User: The target is an SRPBCC family protein from Microbacteriaceae.

Target sequence: MNTIEVRGEVAAPASEVWSLLGDFGGVASWNPFVENARIDGDGIGMTRTVTAAGGARVIERLDVHDDDARHIRYTVELESGARSIADIRLEAGRDDTTAVVWQSIREGALTDEQQNSIIATLRSRIDALAEALTRRCTEERAS

Starting minibinder: MDKYVIVDLKTGEELTPQSFVFLSEEIIDDGPFVLYVNGRPLPPMSKDKILKAAIEIVFAEKKQ

Predicted complex (target, then binder):
């Protein structure tokens, strides 16, 4: 198993961030890279079929959901058959901020170049998601 | 509305900005990539540069 962790900073209270990240079925409402999500089942083991514009599609299965710990984990399966695990925990910060601690967990050995590429990718994507969450929380407070 | 296509010059694969970001963990090569805007190519970019450009495009499109 190969674990890569990145942290994003959201300028909003952890409860507000959790209302979005912790809502497994509502991902399309806040994630700008998701066009739509089709939900099957409920609770642990439920799936969301997530689609981007252009037809890219993944199936994600909910494995852990803990409101008290603000912890969500799901398995991601690509059409290629490749699988990974997303593990996300929120940590409340000072002044109504939240750290989003995002782990990508994958099987197999990676070269140093592959590892560095995935780290850079996650850095950019999690920073973008944190910005999206900040904007969404800010807009909801202003309305 | 502008049309965007990203081409991986190593593989020939074509992706939209949204699909590129969505599949970014699976794209393990460092390019080069070419972004076409309404059919006009920009200079080739590394994976990191093209990913940041794709993110900006998606944010700009969602604001509309």
């Amino acid at each position: 198993m190969n674990t890569i962790e990145v942290r994003g900073e959201v300028a909003a209270p952890a409860s507000e961030v959790w209302s979005l990240l912790g809502d497994f079925g509502g991902v399309a409402s806040w994630n700008p890279f998701v066009e739509n999500a089709r939900i099957d089942g409920d609770g642990i083991g439920m799936t969301r079929t997530v689609t981007a514009a252009g037809g890219a599609r993944v199936i994600e299965r909910l494995d852990v959901h803990d409101d008290d710990a603000r912890h969500i984990r799901y398995t991601v399966e690509l059409e290629s058959g490749a699988r990974s695990i997303a593990d996300i925990r929120l940590e409340a910060g000072r002044d109504d901020t939240t750290a989003v601690v995002w782990q990508s967990i994958r099987e197999g050995a990676l070269t140093d170049e592959q590892q560095n590429s995935i780290i850079a990718t996650l850095r950019s994507r999690i920073d973008a998601l944190a910005e999206a969450l900040t904007r969404r929380c800010t807009e909801e407070r202003a309305s | 509305m502008d049309k965007y296509v990203i081409v991986d010059l190593k593989t020939g694969e074509e992706l939209t900005p949204q699909s590129f970001v969505f599949l970014s963990e699976e794209i393990i090569d460092d390019g080069p990539f070419v972004l076409y805007v309404n059919g006009r190519p920009l200079p080739p970019m590394s994976k990191d540069k093209i990913l940041k450009a794709a993110i900006e495009i998606v944010f700009a499109e969602k604001k509309q």

All structures and mutation effects here are inferred from computed predictions, not measured.

The first mutant is Glu26→Gln + Lys47→Glu. Binder Glu26 touches target Leu78 and forms a salt bridge with Arg106, while binder Lys47 hydrogen-bonds to target Thr121. Which way does predicted affinity move?

Model: It stays about level. Gln26 keeps Leu78 but loses the bridge, and Glu47 makes a backbone hydrogen bond to target Glu113, close to a like charge. Neither original polar link seems essential. The starting design remains the incumbent.

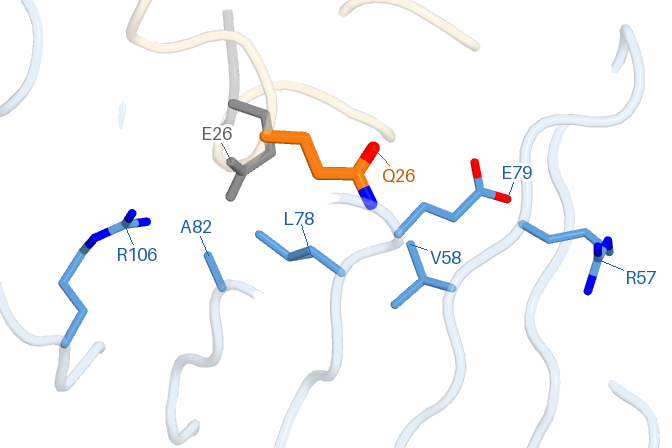
Glu26→Gln near target Leu78 and Arg106, with the old side chain gray, the new one orange and target residues blue. Throughout, dashed lines are the polar contacts of just the one model drawn; the description keeps to bonds found in a majority of the models.

User: Phe22, in the binder's first helix, rests against target Val34, Val50, Ala52 and Val58. True or false: Phe22→Tyr changes predicted binding very little.

Model: False; it deteriorates. Tyr22 stays among the valines and hydrogen-bonds to target Glu60, but that may not repay burying a hydroxyl in a greasy patch. The incumbent stands.

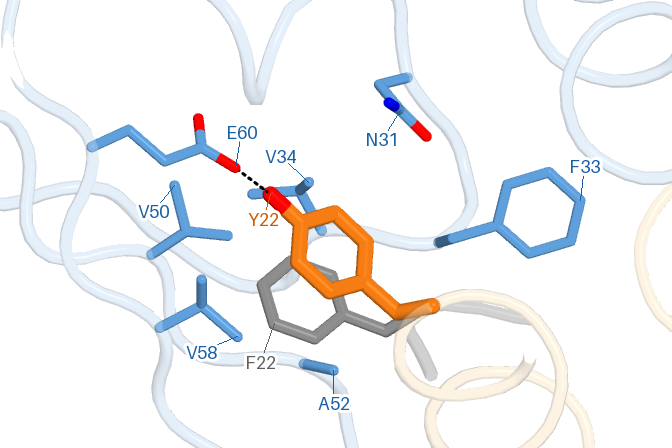
Phe22→Tyr among target Val34, Val50, Val58 and Glu60.

User: Does Phe22→Leu, in that same patch, leave predicted binding intact?

Model: Yes, and improves it. Leu22 nestles against target Val50, Ala52, Ala56 and Val58, where a smaller nonpolar side chain probably fits more comfortably than a ring. This mutant becomes the incumbent.

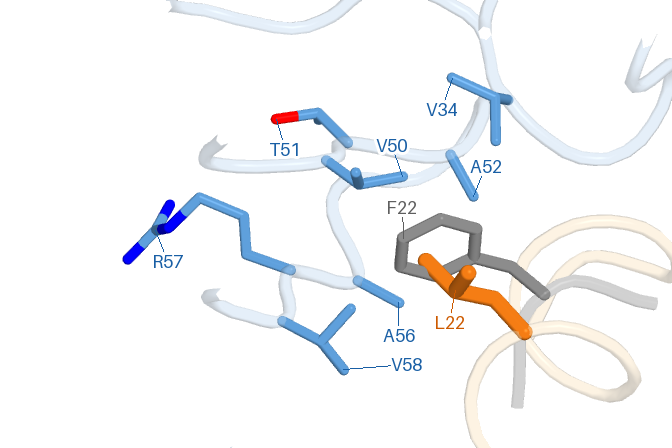
Phe22→Leu beside target Val50, Ala52, Ala56 and Val58.

User: Binder loop residue Glu25 pairs with target Arg106 and Arg125, hydrogen-bonds to Ser104 and touches Ile118. Where does Glu25→Met take predicted affinity?

Model: Essentially nowhere. Met25 retains a backbone hydrogen bond to Arg106 and lies against target Ile118 and Thr121, so nonpolar contact may offset the lost salt bridges. Glu25 stays.

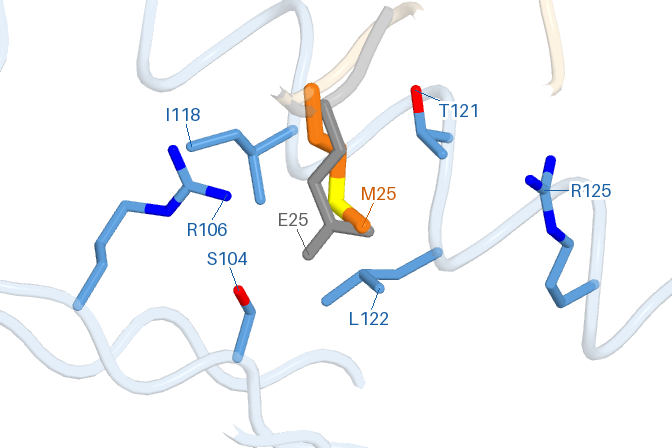
Glu25→Met near target Arg106, Ile118, Thr121 and Arg125.

User: Leu22→Lys + Glu25→Ala alters both the leucine in the target's valine patch and the glutamate between its arginines. True or false: predicted binding hardly changes.

Model: False; it deteriorates sharply. Lys22 pairs with target Glu60 but sits near positively charged Arg125, and Ala25 loses the salt bridges. A charge in the nonpolar patch is a plausible culprit, though either mutation could contribute. Neither is kept.

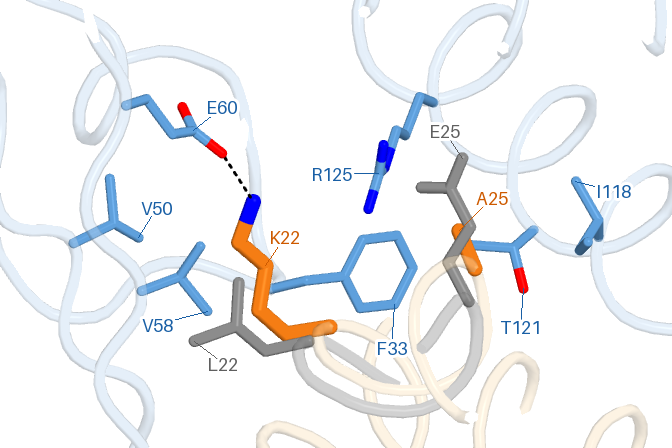
Leu22→Lys + Glu25→Ala with target Val50, Val58, Glu60 and Arg125.

User: Binder Ser19 hydrogen-bonds to the backbone of target Ala53 and Ala56. Phe59, in the binder's second helix, spans target Pro32, Phe33 and the helix from Ser124 to Glu131. Does Ser19→Asp + Phe59→Leu preserve predicted binding?

Model: Yes, essentially untouched. Asp19 bonds to the target backbone at Ala53 and Gly54, while Leu59 holds only Pro32 and Phe33. Those contacts may suffice, and the incumbent is unchanged.

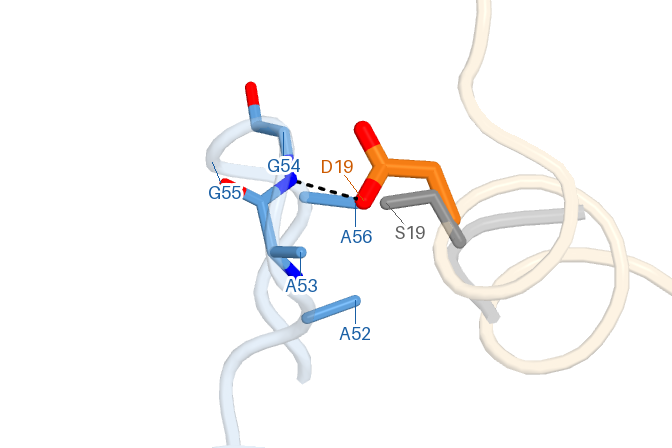
Ser19→Asp beside target Ala53, Gly54 and Ala56.

User: Binder Glu26 still touches target Leu78 and Arg106, and binder Ile28 only grazes target Gln114. Which direction does predicted affinity take with Glu26→Phe + Ile28→Pro?

Model: Upward. Phe26 spreads across target Val76, Leu78, Ala82, Arg83 and Ser84, and the Pro28 backbone hydrogen-bonds to Gln114. The ring probably covers a largely nonpolar surface, and proline may stiffen the loop, but this mutant cannot separate their effects. Both enter the incumbent.

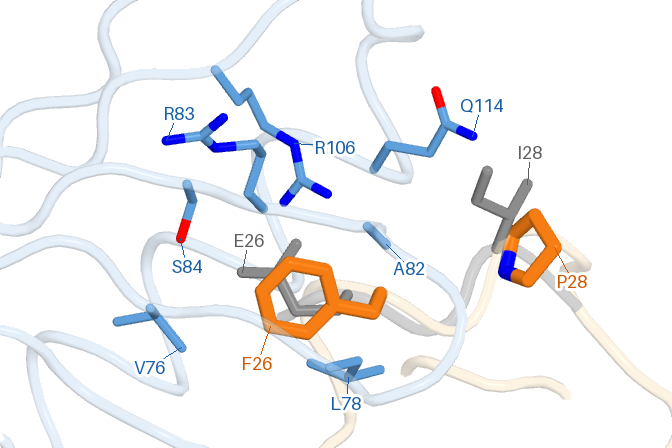
Glu26→Phe + Ile28→Pro with target Val76, Leu78, Ala82 and Gln114.

User: Binder Leu23 touches target Ala56 and Leu78; binder Ile55 meets target Phe33, Ala120 and Ser124. True or false: Leu23→Phe + Ile55→Val makes little difference to predicted binding.

Model: False; it falls steeply. Phe23 adds target Arg57 and Val58, but Val55 reaches only Ser124. The ring may crowd the first helix, or the valine may leave a gap. The incumbent holds.

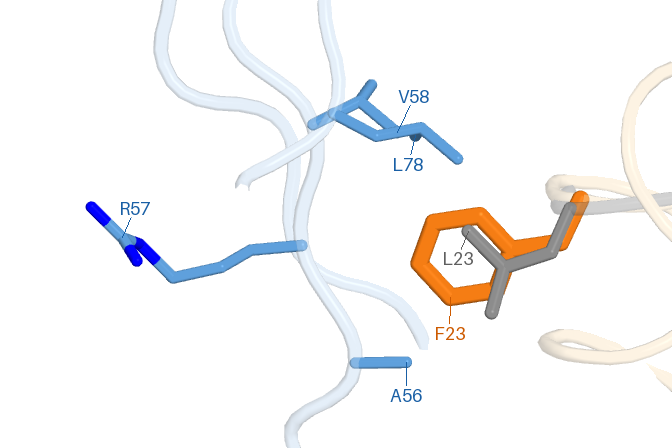
Leu23→Phe beside target Ala56, Arg57, Val58 and Leu78.

User: Near the binder's C-terminus, Val58 touches target Pro32 and Phe33, and Lys62 touches Pro32. Does predicted binding survive Val58→Ala + Lys62→Leu?

Model: Yes, almost unchanged. Ala58 keeps Phe33, and Leu62 contacts target Pro32 and Arg135. This edge of the interface seems tolerant. Neither mutation is adopted.

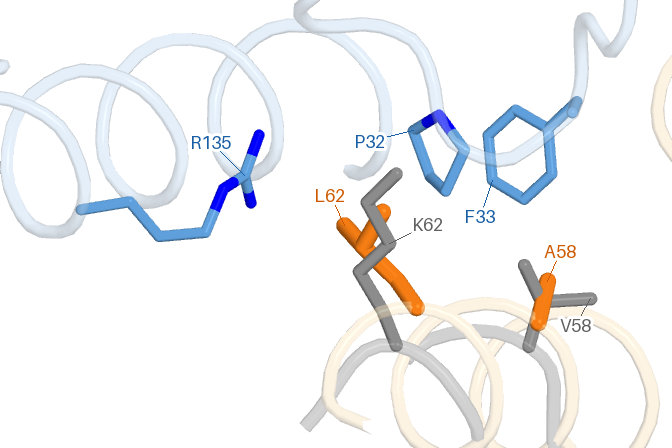
Val58→Ala + Lys62→Leu near target Pro32, Phe33 and Arg135.

User: Binder Phe59 lies against target Pro32, Ser124, Asp127, Ala128 and Glu131. Which way does Phe59→Tyr shift predicted affinity?

Model: Downward. Tyr59 hydrogen-bonds to the Ala128 backbone but packs only against Pro32 and Glu131. Since leucine is tolerated in an earlier paired mutant, the trouble may be accommodating the hydroxyl. Phe59 stays.

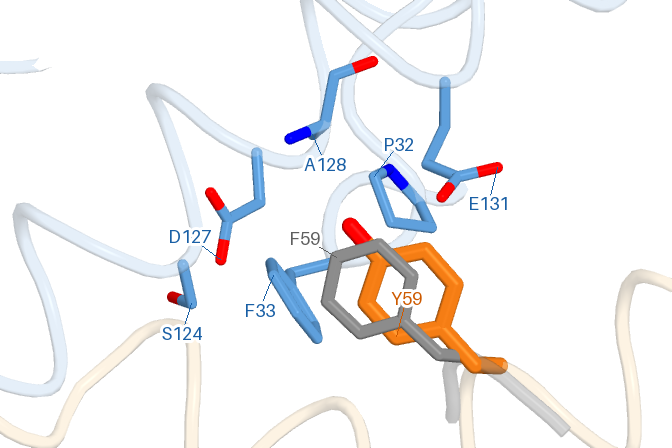
Phe59→Tyr among target Pro32, Asp127, Ala128 and Glu131.

User: Binder Thr16 hydrogen-bonds to the backbone of target Ala53, and binder Ile55 contacts target Phe33, Ala120 and Ser124. True or false: Thr16→Ile + Ile55→Leu barely affects predicted binding.

Model: False; it worsens greatly. Ile16 touches target Ala53 and Gly54 without the hydrogen bond, while Leu55 keeps the same partners. The missing hydroxyl or altered branching could matter, but the contacts don't explain so large a drop. The incumbent remains.

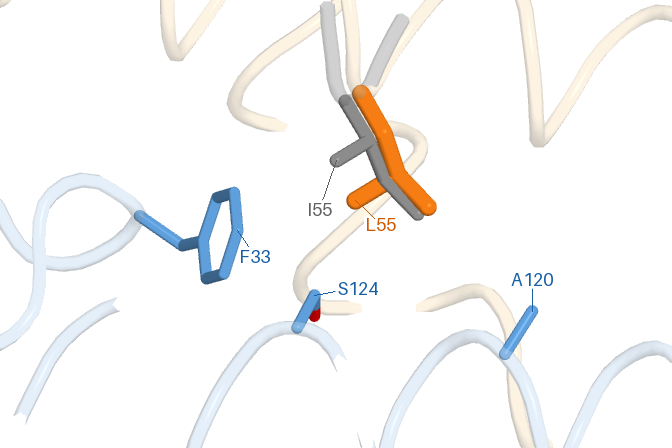
Ile55→Leu against target Phe33, Ala120 and Ser124.

User: Binder Gln18 touches target Phe33 and Ala53, and binder Glu25 now bonds to target Ser84, Ser104 and Arg106. Does Gln18→Ser + Glu25→Met leave predicted binding intact?

Model: Yes, much as it is. Ser18 keeps Phe33, and Met25 settles against target Ile118 and Thr121, again suggesting that position 25 needs no charge. Neither is carried forward.

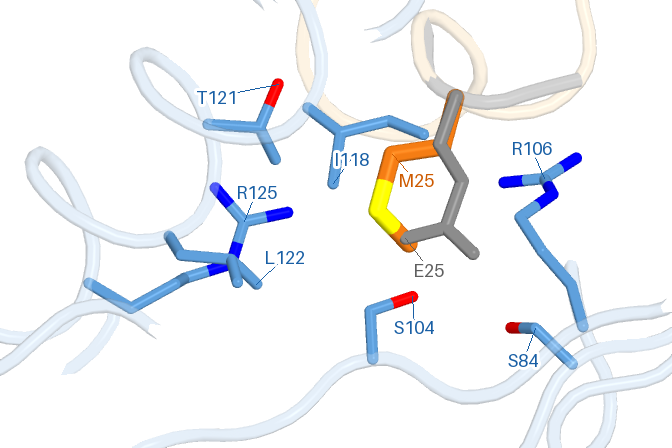
Glu25→Met near target Ser84, Arg106, Ile118 and Thr121.

User: Phe26→Val + Ile55→Val changes the binder's ring on the target's Leu78 surface and its isoleucine beside target Phe33, Ala120 and Ser124. Where does predicted affinity go?

Model: Down. Val26 keeps most of the ring's partners but misses target Ser84, and Val55 loses Ala120. Either shortened side chain could loosen the fit, so the incumbent keeps both originals.

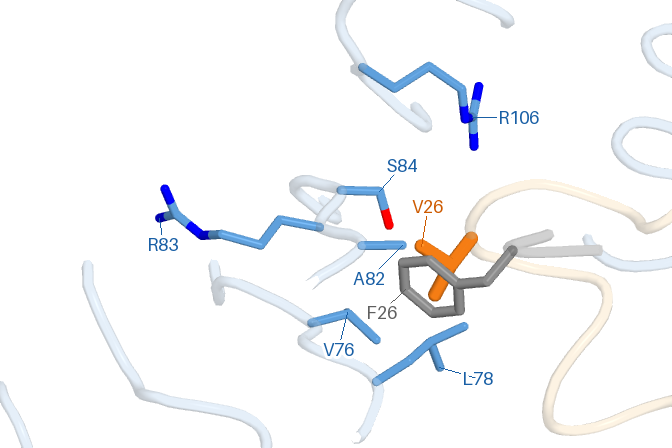
Phe26→Val near target Val76, Leu78 and Ser84, with the old binder laid onto the new pose.

User: True or false: Phe26→Glu alone, replacing the ring that covers target Val76, Leu78 and Ala82, changes predicted binding very little.

Model: False; it deteriorates. Glu26 hydrogen-bonds to target Glu79 and Ser80 but keeps only Leu78 from the old surface. This suggests that nonpolar coverage here contributes to the earlier gain. Phe26 is retained.

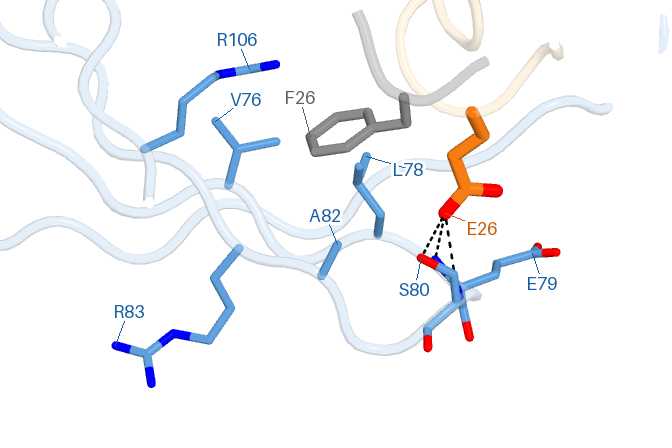
Phe26→Glu beside target Leu78, Glu79 and Ser80.

User: In the binder's second helix, Lys47 now only brushes target Ser117, and Leu51 rests against it. Does Lys47→Leu + Leu51→Ile preserve predicted binding?

Model: Yes, and strengthens it. Leu47 lies along target Glu113, Gln114 and Ser117, Ile51 keeps Ser117, and binder Asp30 gains a hydrogen bond to target Thr111. The pair may sit more snugly against this target helix, though neither earns separate credit. This is the new incumbent.

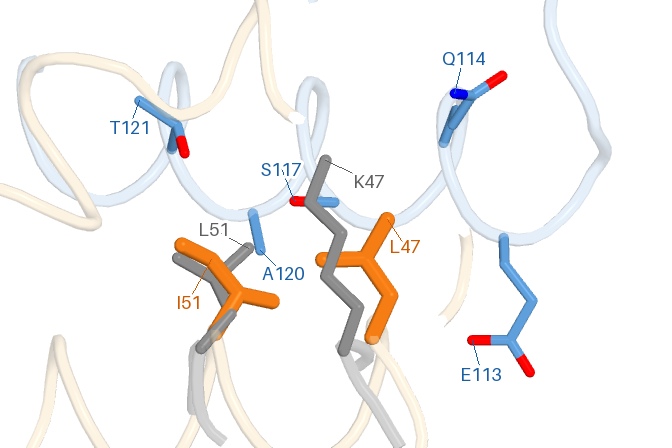
Lys47→Leu + Leu51→Ile along target Glu113, Gln114 and Ser117.

User: Binder Phe26 still covers target Val76, Leu78, Ala82, Arg83 and Ser84. Which way does Phe26→Val alone move predicted affinity?

Model: Hardly at all. Val26 keeps all but Ser84 and adds a backbone hydrogen bond to target Arg106, so a smaller nonpolar residue seems sufficient. That casts suspicion on Ile55→Val in the earlier double-valine mutant, although the background differs. The incumbent keeps Phe26.

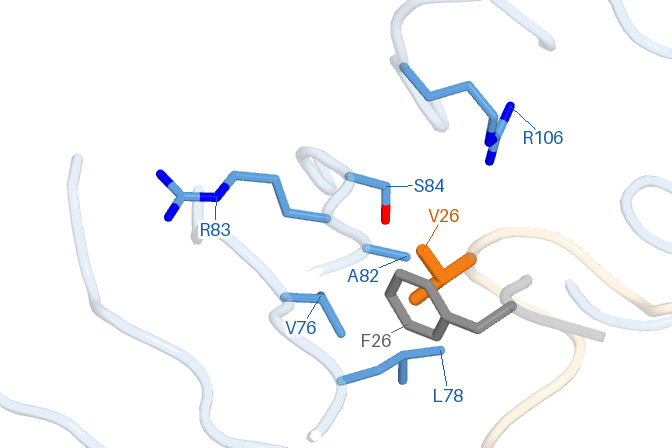
Phe26→Val near target Val76, Leu78 and Arg106, with the old binder laid onto the new pose.

User: Binder loop residue Ser46 scarcely reaches target Glu113. True or false: Ser46→Gly has little effect on predicted binding.

Model: True. Gly46 is just as marginal, which probably explains the indifference, even though binder Glu25 loses its salt bridges in this model. Ser46 stays.

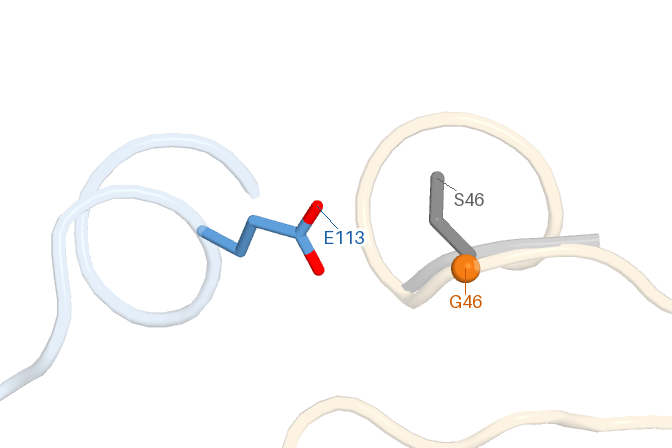
Ser46→Gly near target Glu113.

User: Which design is best overall?

Model: The incumbent, carrying Phe22→Leu + Glu26→Phe + Ile28→Pro + Lys47→Leu + Leu51→Ile. It is predicted to bind far better than the start, with a confidently modelled interface.

Final sequence: MDKYVIVDLKTGEELTPQSFVLLSEFIPDDGPFVLYVNGRPLPPMSLDKIIKAAIEIVFAEKKQ

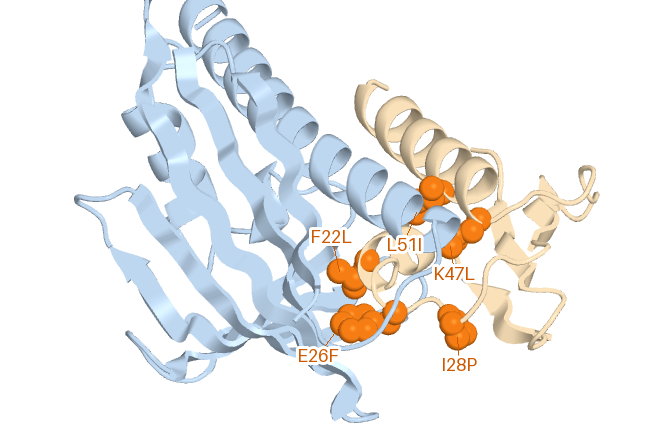
The final complex, with the target pale blue, the binder pale orange and side chains that differ from the start as orange spheres.

User: What does this target want from a binder?

Model: The predictions favor well-fitted nonpolar side chains: leucine at binder position 22 against target Val50 and Val58, phenylalanine or valine at 26 on the Leu78 surface, and Leu47 with Ile51 along the target helix around Ser117. They also favor keeping Ile55 and a nonpolar residue at 59 near target Phe33 and Pro32. Every mutant altering Ile55 fares worse, though each includes another mutation.

Binder Thr16 and Leu23 are prudent to keep, as is Pro28, whose own contribution is unresolved. Position 25 accepts glutamate or methionine, and 18, 19, 46, 58 and 62 tolerate the substitutions tried.

The predictions argue against tyrosine at 22 or 59, glutamate at 26 and probably lysine at 22. Each offers a new polar bond, yet none appears to make up for disturbing a nonpolar contact.